User: How can a small helical binder cover a site where greasy side chains lie among charged ones and glycine-rich turns? The target is an SRPBCC family protein from Nisaea, possibly one domain of it, and the binder has 65 residues.

Target: MATVDMSVKLAAPAADVWAVVGDFLNIHQWHPAVDRIEAIGAGGIRRVHSGNGGPVFDEVQLERDDEGRRMRYAIVGKPFPMENYSAWMSVEDSDGGSIVRWHSAFAPDEGAEEKAAGIVKFIYKSGFDALLERFGAG

Starting binder: HKRTPAERKAVLAKGRSQILDTLAEMWALRQAAKATHPWTEADKVRNRELNMELDRLLDAKNNYP

This is the structural model for those sequences.
């Protein structure tokens, strides 16, 4: 079992950031590695179409807590060399700005431990770079 | 002379696109296998090449400011 835990400090208040990243069906509007999504099951599942014609896979929303500004989701299928990927994302106020945390747990395929973690880190960093551009660094 | 903000943004986008292209081709190979036949030897070689390229790209990205 492997984990990735990353965070970024932003200049915008948590409520403004959460309005963007906390909307499960909005990821394609802010994350540059996501081309588009399809809402399935009344929006509890998003079918993610990766950029550049890459993997297509479903993500199931497991939890949404607007008061706590936290959500959890899991990948269905196998777009990457890992099994049992689940993640949570949260946004907290911090000194007039905010902190976004993105945490995941997954089982890398045998011999693919570094590659699996590298892919997850790439996804998180790409999203964080876009958030930094949009909201400013904190 | 360091990069302008626009040049820096373009470098970031190019690096992202290279990783996404590599992932896309690896995905296409996996979809072909699921279409009812095992990989050929050429597919196995190509998959190994793509895995090596992805490792190189991810390593360079980890040093990304």
């Amino acid at each position: 079992m492997a984990t990735v835990d990353m965070s970024v400090k932003l200049a915008a208040p948590a409520a403004d950031v959460w309005a963007v990243v906390g909307d499960f069906l909005n990821i394609h509007q802010w994350h540059p590695a996501v081309d588009r999504i399809e809402a399935i099951g009344a929006g509890g599942i998003r079918r993610v179409h990766s950029g550049n014609g890459g993997p297509v896979f479903d993500e199931v929303q497991l939890e949404r807590d607007d008061e706590g500004r936290r959500m959890r989701y899991a990948i269905v299928g196998k777009p990457f060399p890992m099994e049992n990927y689940s993640a949570w994302m949260s946004v907290e106020d911090s000194d007039g700005g905010s902190i976004v945390r993105w945490h995941s747990a997954f089982a890398p395929d045998e011999g693919a431990e570094e590659k699996a973690a590298g892919i997850v880190k790439f996804i998180y960093k790409s999203g964080f770079d876009a958030l930094l551009e949009r909201f400013g660094a904190g | 002379h360091k990069r302008t903000p626009a040049e820096r943004k373009a470098v970031l986008a190019k690096g992202r696109s290279q990783i996404l292209d590599t992932l896309a081709e690896m995905w296409a190979l996996r979809q072909a296998a699921k279409a009812t036949h095992p990989w050929t030897e050429a597919d196995k070689v190509r998959n190994r090449e793509l895995n090596m390229e992805l490792d190189r790209l991810l390593d360079a990205k980890n040093n990304y400011p």

Reply: It has to bury nonpolar surface without stranding charges away from water or a partner. Here two binder helices cover target Ile119 and Phe122, with polar links to target Asn52, Lys115 and Glu133. All structures and binding effects discussed are computed predictions, not experimental findings. Each candidate mutates the current lead, initially the starting binder, and is compared with it.

User: What does W27Y/L54V do?

Reply: It is expected to hurt badly. Binder Trp27 lies against target Gly54 and Pro55, and binder Leu54 against target Lys115 and Ile119. Both replacements are smaller and may leave gaps, but the candidate has no reliable pose, and neither mutation can be singled out.

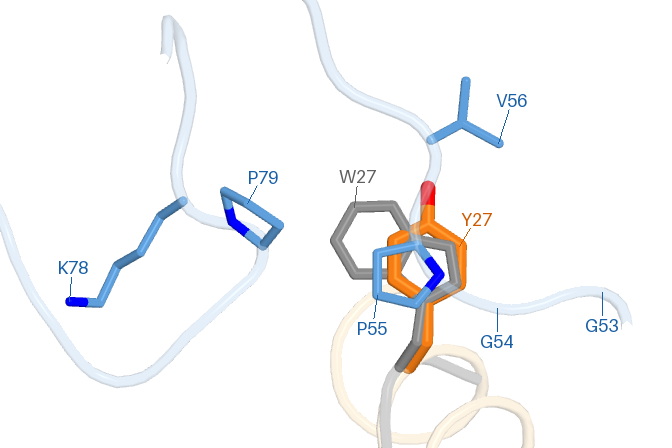
W27Y overlaid on the earlier pose, with the old side chain gray, the new one orange, and target residues including Gly54 and Pro55 blue. Throughout, dashed lines are the polar contacts of just the one model drawn; some don't hold up in repeat predictions, and the text doesn't count them.

User: And L58S/Y64R?

Reply: The predicted effect is strongly negative. Binder Leu58, in the second helix, covers target Gly118, Ile119 and Phe122, while binder Tyr64 rests on target Lys125. The new placement is uncertain. Serine plausibly gives up hydrophobic cover, and arginine may repel the lysine.

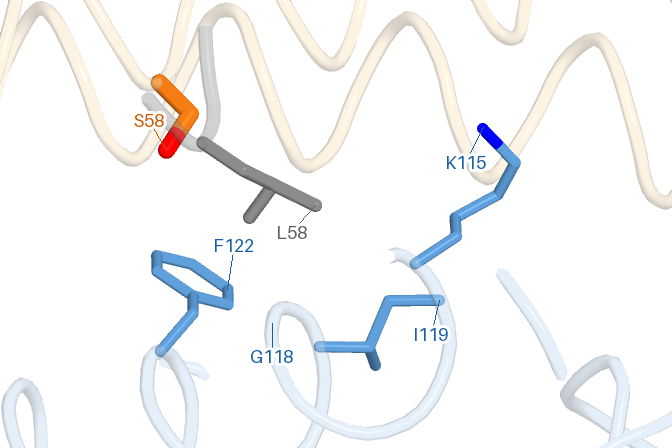
L58S overlaid on the earlier pose, near target Gly118, Ile119 and Phe122.

User: What about L23F alone?

Reply: This candidate is far less likely to bind, by the model. Binder Leu23, in the first helix, touches target Ile119. With phenylalanine no dependable complex emerges, suggesting that a rigid ring fits this space poorly.

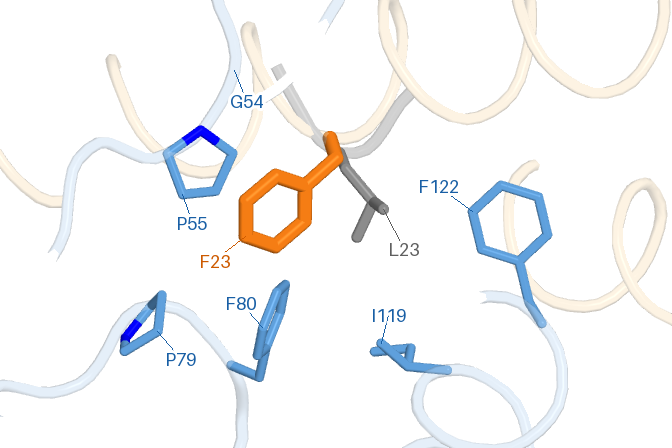
L23F overlaid on the earlier pose, near target Pro55, Phe80, Ile119 and Phe122.

User: How does A24G/N51S fare?

Reply: It is far inferior by the score. Binder Ala24 only grazes target residues 52 to 54, while binder Asn51 meets target Lys115 through packing and a backbone hydrogen bond. Glycine may loosen the helix and serine may fall short of the lysine, though the pose is too uncertain to tell.

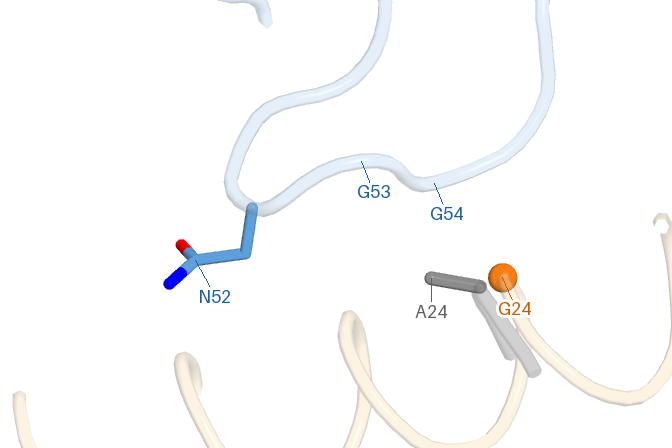
A24G beside target Asn52, Gly53 and Gly54.

User: What happens with L58Y?

Reply: It is predicted to be very harmful. Binder Leu58 fits against target Gly118, Ile119 and Phe122, whereas tyrosine yields no trustworthy arrangement. Its hydroxyl may be costly to bury on that nonpolar patch.

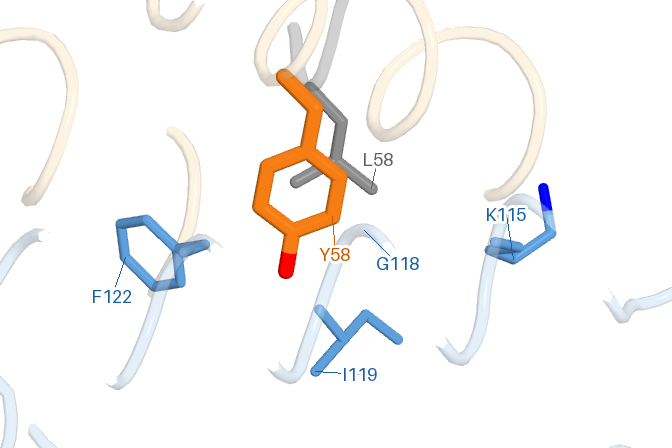
L58Y overlaid on the earlier pose, near target Gly118, Ile119 and Phe122.

User: And L20D?

Reply: This is expected to hurt greatly. Binder Leu20 nestles among target Ala33, Gly51, Asn52 and Phe122, joining the loops to the helix. The candidate cannot be placed reliably, probably because aspartate removes that packing and puts a charge in a sheltered spot.

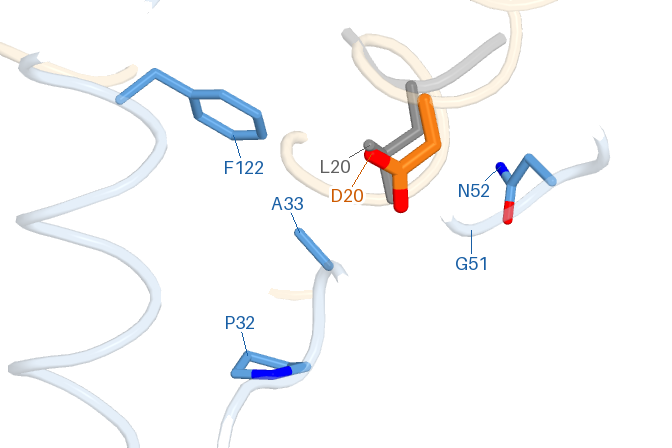
L20D overlaid on the earlier pose, near target Ala33, Gly51, Asn52 and Phe122.

User: What does L12K/T36G do?

Reply: The predicted effect is strongly positive, and this becomes the current lead. Binder Leu12 has no lasting target contact, but Lys12 forms a salt bridge with target Asp129. Binder Asn51 also gains a hydrogen bond to target Lys115. Binder position 36 lies in a loop and makes no steady contact either way, though glycine could ease the turn between helices. This pair alone cannot show which mutation matters.

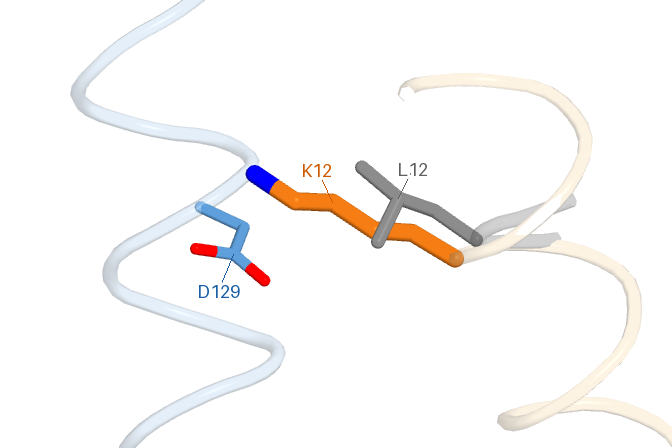
L12K beside target Asp129.

User: How about L58K/K61M?

Reply: Binding is much less likely, by the model, and the pose is unresolved. Binder Lys61 touches target Phe122 near the like charge of target Lys125, so methionine looks tolerable there. Charging binder position 58, over target Ile119 and Phe122, is the likelier culprit, although it is not isolated.

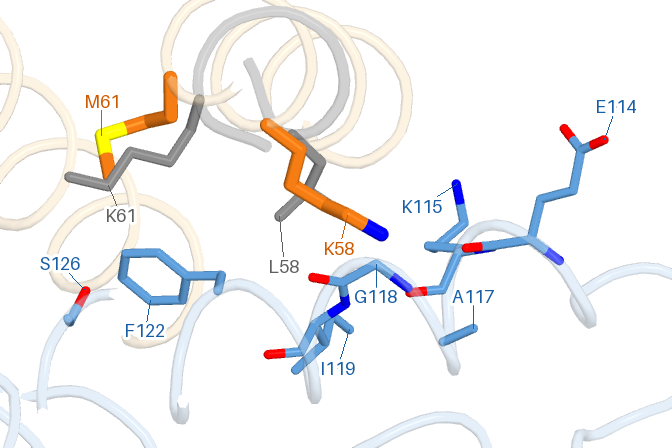
L58K/K61M overlaid on the earlier pose, near target Gly118, Ile119 and Phe122.

User: And R30E/N62L?

Reply: It is superior by the score, and both mutations carry forward. Binder Arg30 hydrogen bonds to the backbone of target Pro79, while Glu30 has no steady partner. Binder Leu62 gives up the asparagine's hydrogen bond to the backbone of target Gly118 but still rests on target Lys121. Binder Lys12 also ends up near target Lys125. These contacts do not explain the gain, though leucine may suit the hydrocarbon stem of target Lys121.

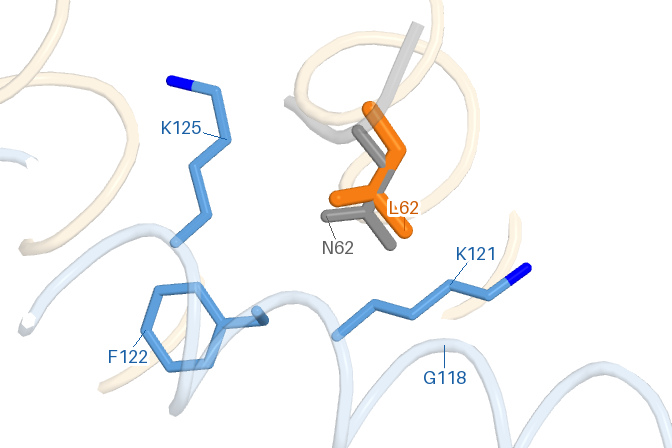
N62L among target Gly118, Lys121, Phe122 and Lys125.

User: What comes of N51I/D55M?

Reply: The pair is predicted to be severely harmful. Binder Asn51 hydrogen bonds to target Lys115, and binder Asp55 forms a salt bridge with it. No credible pose remains, perhaps because two nonpolar side chains leave that charge unpartnered.

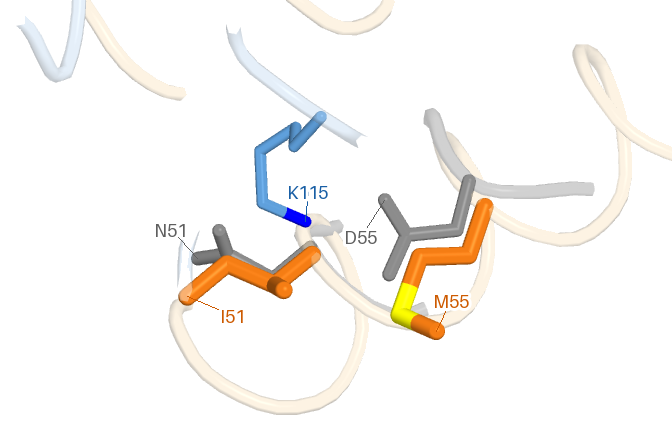
N51I/D55M overlaid on the earlier pose, near target Lys115.

User: What about the reversal L62N?

Reply: It is inferior by the score, so leucine stays. Both side chains touch target Lys121, but the nonpolar one presumably packs better. This single change supports a role for binder Leu62 in the earlier gain.

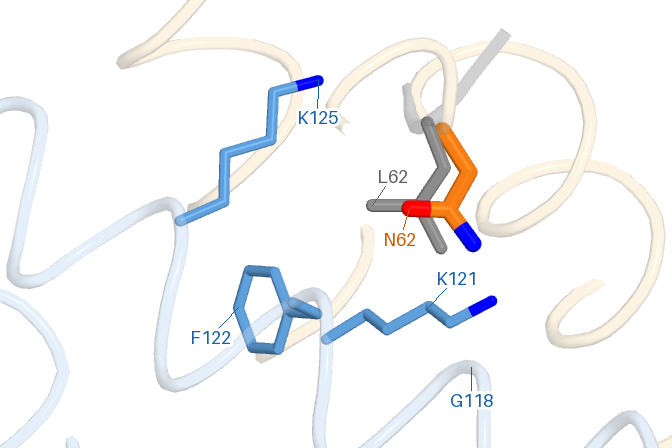
L62N among target Gly118, Lys121, Phe122 and Lys125.

User: How does S17N/A24H fare?

Reply: It is expected to hurt a great deal. Binder Ser17 holds target Asn52 through backbone and side-chain hydrogen bonds, and asparagine loses the backbone link. Binder His24 presses on target Gly54, which alanine only brushes. The added bulk may keep the first helix from seating closely.

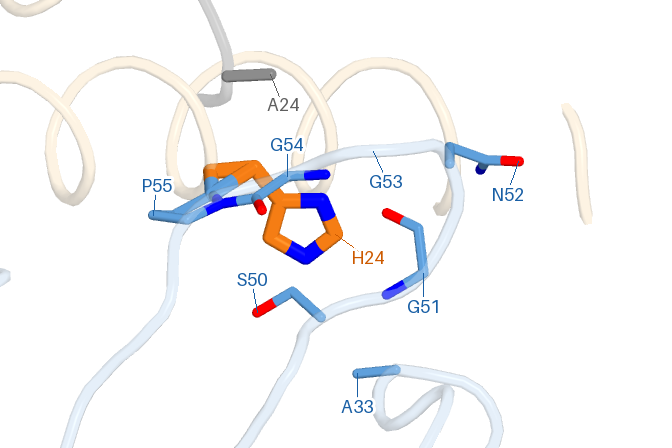
A24H near target Asn52, Gly53, Gly54 and Pro55.

User: And the reversal K12L?

Reply: It is predicted to be harmless, ranking about level, and the current lead keeps lysine. Binder Leu12 still touches target Asp129, losing both the salt bridge and the like-charge approach to target Lys125. Those effects may cancel. The bridge is dispensable here, which cautions against crediting it with the large L12K/T36G gain.

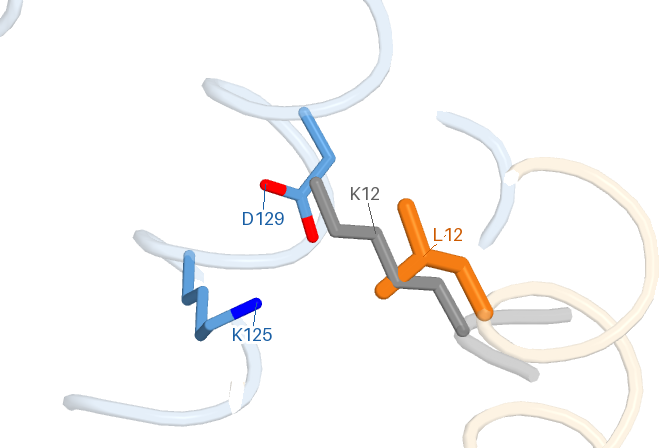
K12L beside target Lys125 and Asp129.

User: What does S17E/D55E do?

Reply: Its predicted effect is sharply negative. Binder Glu17 still hydrogen bonds to target Asn52 but lacks serine's backbone link, and binder Glu55 loses the salt bridge to target Lys115. Binder Leu20 also leaves target Gly51, and binder Asn51 loses its backbone bond to target Lys115. Both replacements are longer, so reach may matter as well as charge.

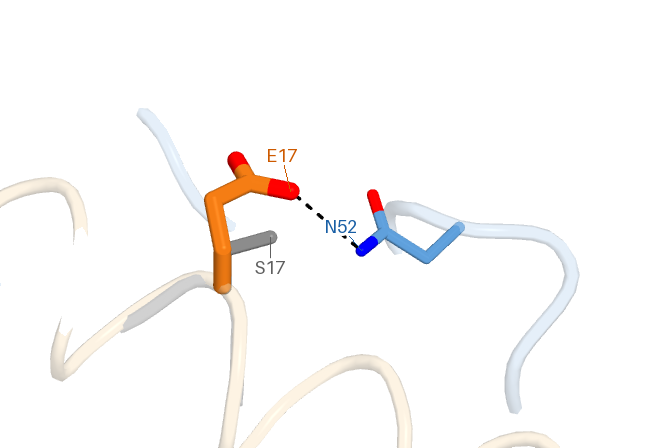
S17E beside target Asn52.

User: What about L20I?

Reply: The candidate is far inferior by the score. Leucine's fit among target Ala33, Gly51, Asn52 and Phe122 gives way to an uncertain pose. Isoleucine is equally greasy but branches nearer the backbone, so together with L20D this suggests that the position needs leucine's shape as well as its hydrophobicity.

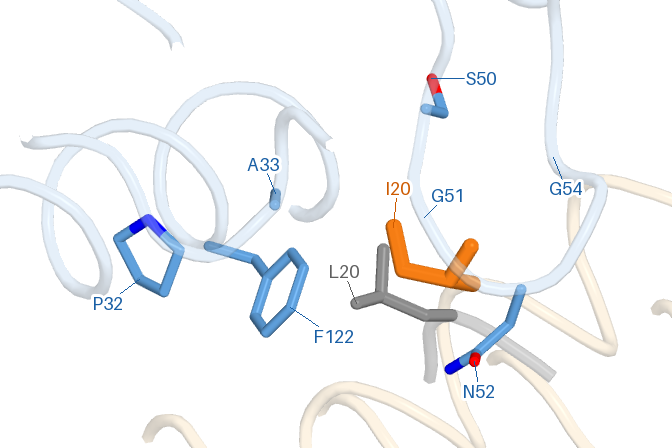
L20I among target Ala33, Gly51, Asn52 and Phe122.

User: And K61F?

Reply: This mutation is expected to help, and it joins the current lead. Binder Phe61 keeps the contact with target Phe122 and lies along target Lys125, where lysine brings a like charge. Binder Leu62 now reaches target Lys125 too. Trading repulsion for packing plausibly explains the gain.

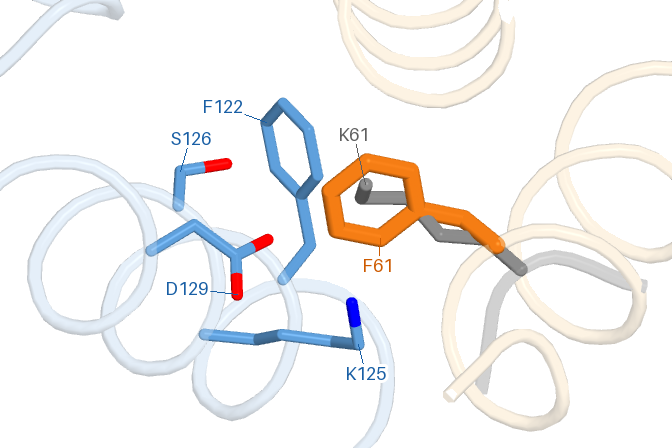
K61F near target Phe122, Lys125, Ser126 and Asp129.

User: How does S17T/L62F fare?

Reply: It is less likely to bind, by the model. Binder Thr17 merely skims target Asn52, without serine's hydrogen bonds. Binder Phe62 keeps target Lys121 and Lys125 but trades Gly118 for Phe122. Binder Lys9, Leu20 and Tyr64 also lose interactions with target Glu133, Gly51 and Lys125, respectively, suggesting a shift that either mutation could cause.

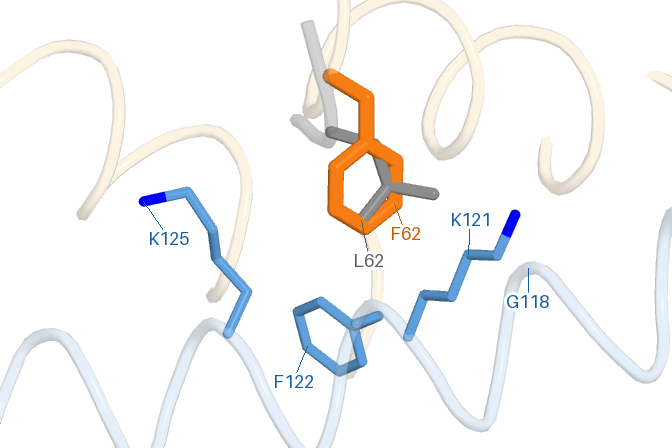
L62F among target Gly118, Lys121, Phe122 and Lys125.

User: What happens with L58F?

Reply: The predicted effect is roughly neutral, so leucine stays. Binder Phe58 covers the same target Gly118, Ile119 and Phe122. Nearby gains and losses seem to balance: for example, binder Leu23 picks up target Ile119 as binder Leu54 loses it. Tolerance of this ring points to the hydroxyl as the trouble in L58Y, although that candidate comes from an earlier lead.

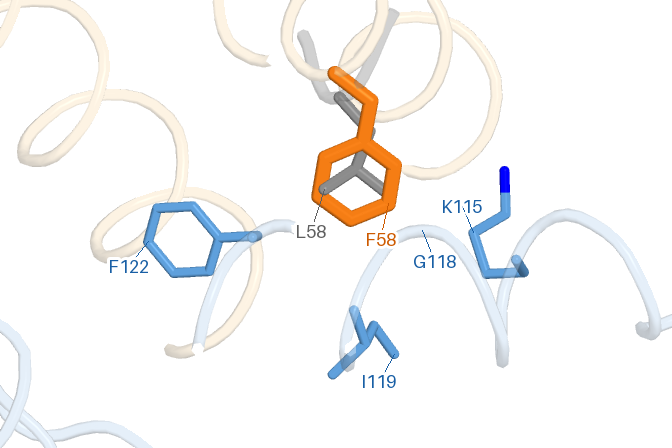
L58F near target Gly118, Ile119 and Phe122.

User: And R16Y/L54Q?

Reply: The pair is predicted to be very harmful. Binder Tyr16 keeps arginine's contacts with target Pro32 and Phe122, adds target Ala33 and Ser126, and hydrogen bonds to the loop backbone. Binder Gln54 gains a hydrogen bond to target Lys115, but both it and binder Leu58 lose target Ile119. Binder Lys9 and Tyr64 lose interactions too. Uncovering the isoleucine may outweigh the new contacts, though the mutations are not separated.

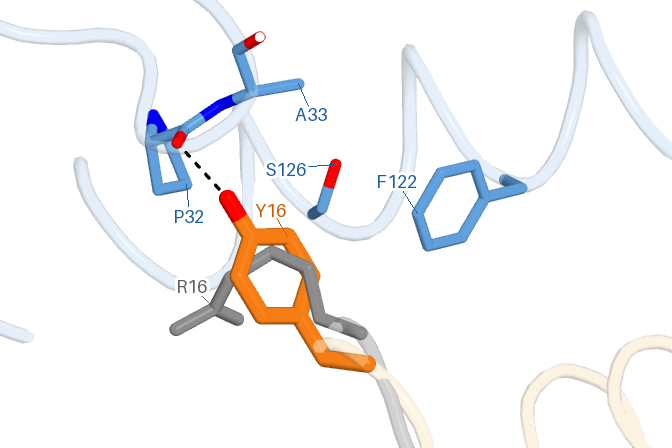
R16Y among target Pro32, Ala33, Phe122 and Ser126.

User: Which design ranks highest overall?

Reply: The one carrying L12K/R30E/T36G/K61F/N62L. It is far superior to the start by the score, and its interface is predicted with confidence.

Its sequence: HKRTPAERKAVKAKGRSQILDTLAEMWALEQAAKAGHPWTEADKVRNRELNMELDRLLDAFLNYP

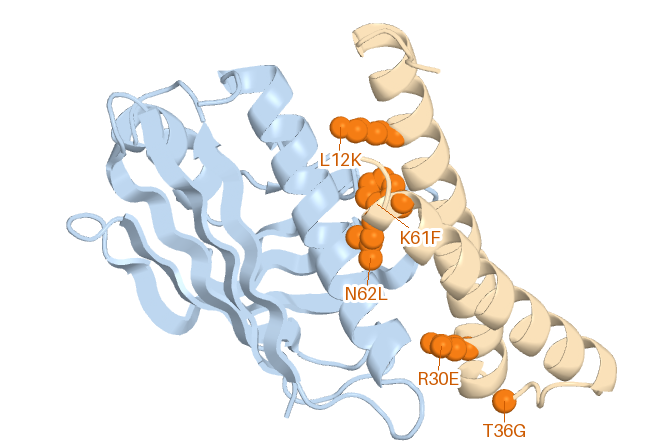
The whole final complex, with the target pale blue, the binder pale orange and side chains that differ from the start as orange spheres.

User: What does this target want from a binder?

Reply: The predictions favor closely fitted nonpolar cover over target Ile119 and Phe122. On the binder, that means leucine at 20 and 23, probably leucine at 54, and leucine or phenylalanine at 58. Binder Phe61 and Leu62 extend the cover along the stems of target Lys125 and Lys121.

They also favor keeping binder Ser17 at target Asn52, binder Asn51 and Asp55 at target Lys115, and binder Trp27 on target Pro55, although that evidence comes from paired mutations. The salt bridge from binder Lys12 appears optional.

On the binder, they disfavor polar groups at 20 and 58, isoleucine at 20, phenylalanine at 23 and, less certainly, longer side chains at 17 and 55. Extra contacts alone do not ensure better predicted binding.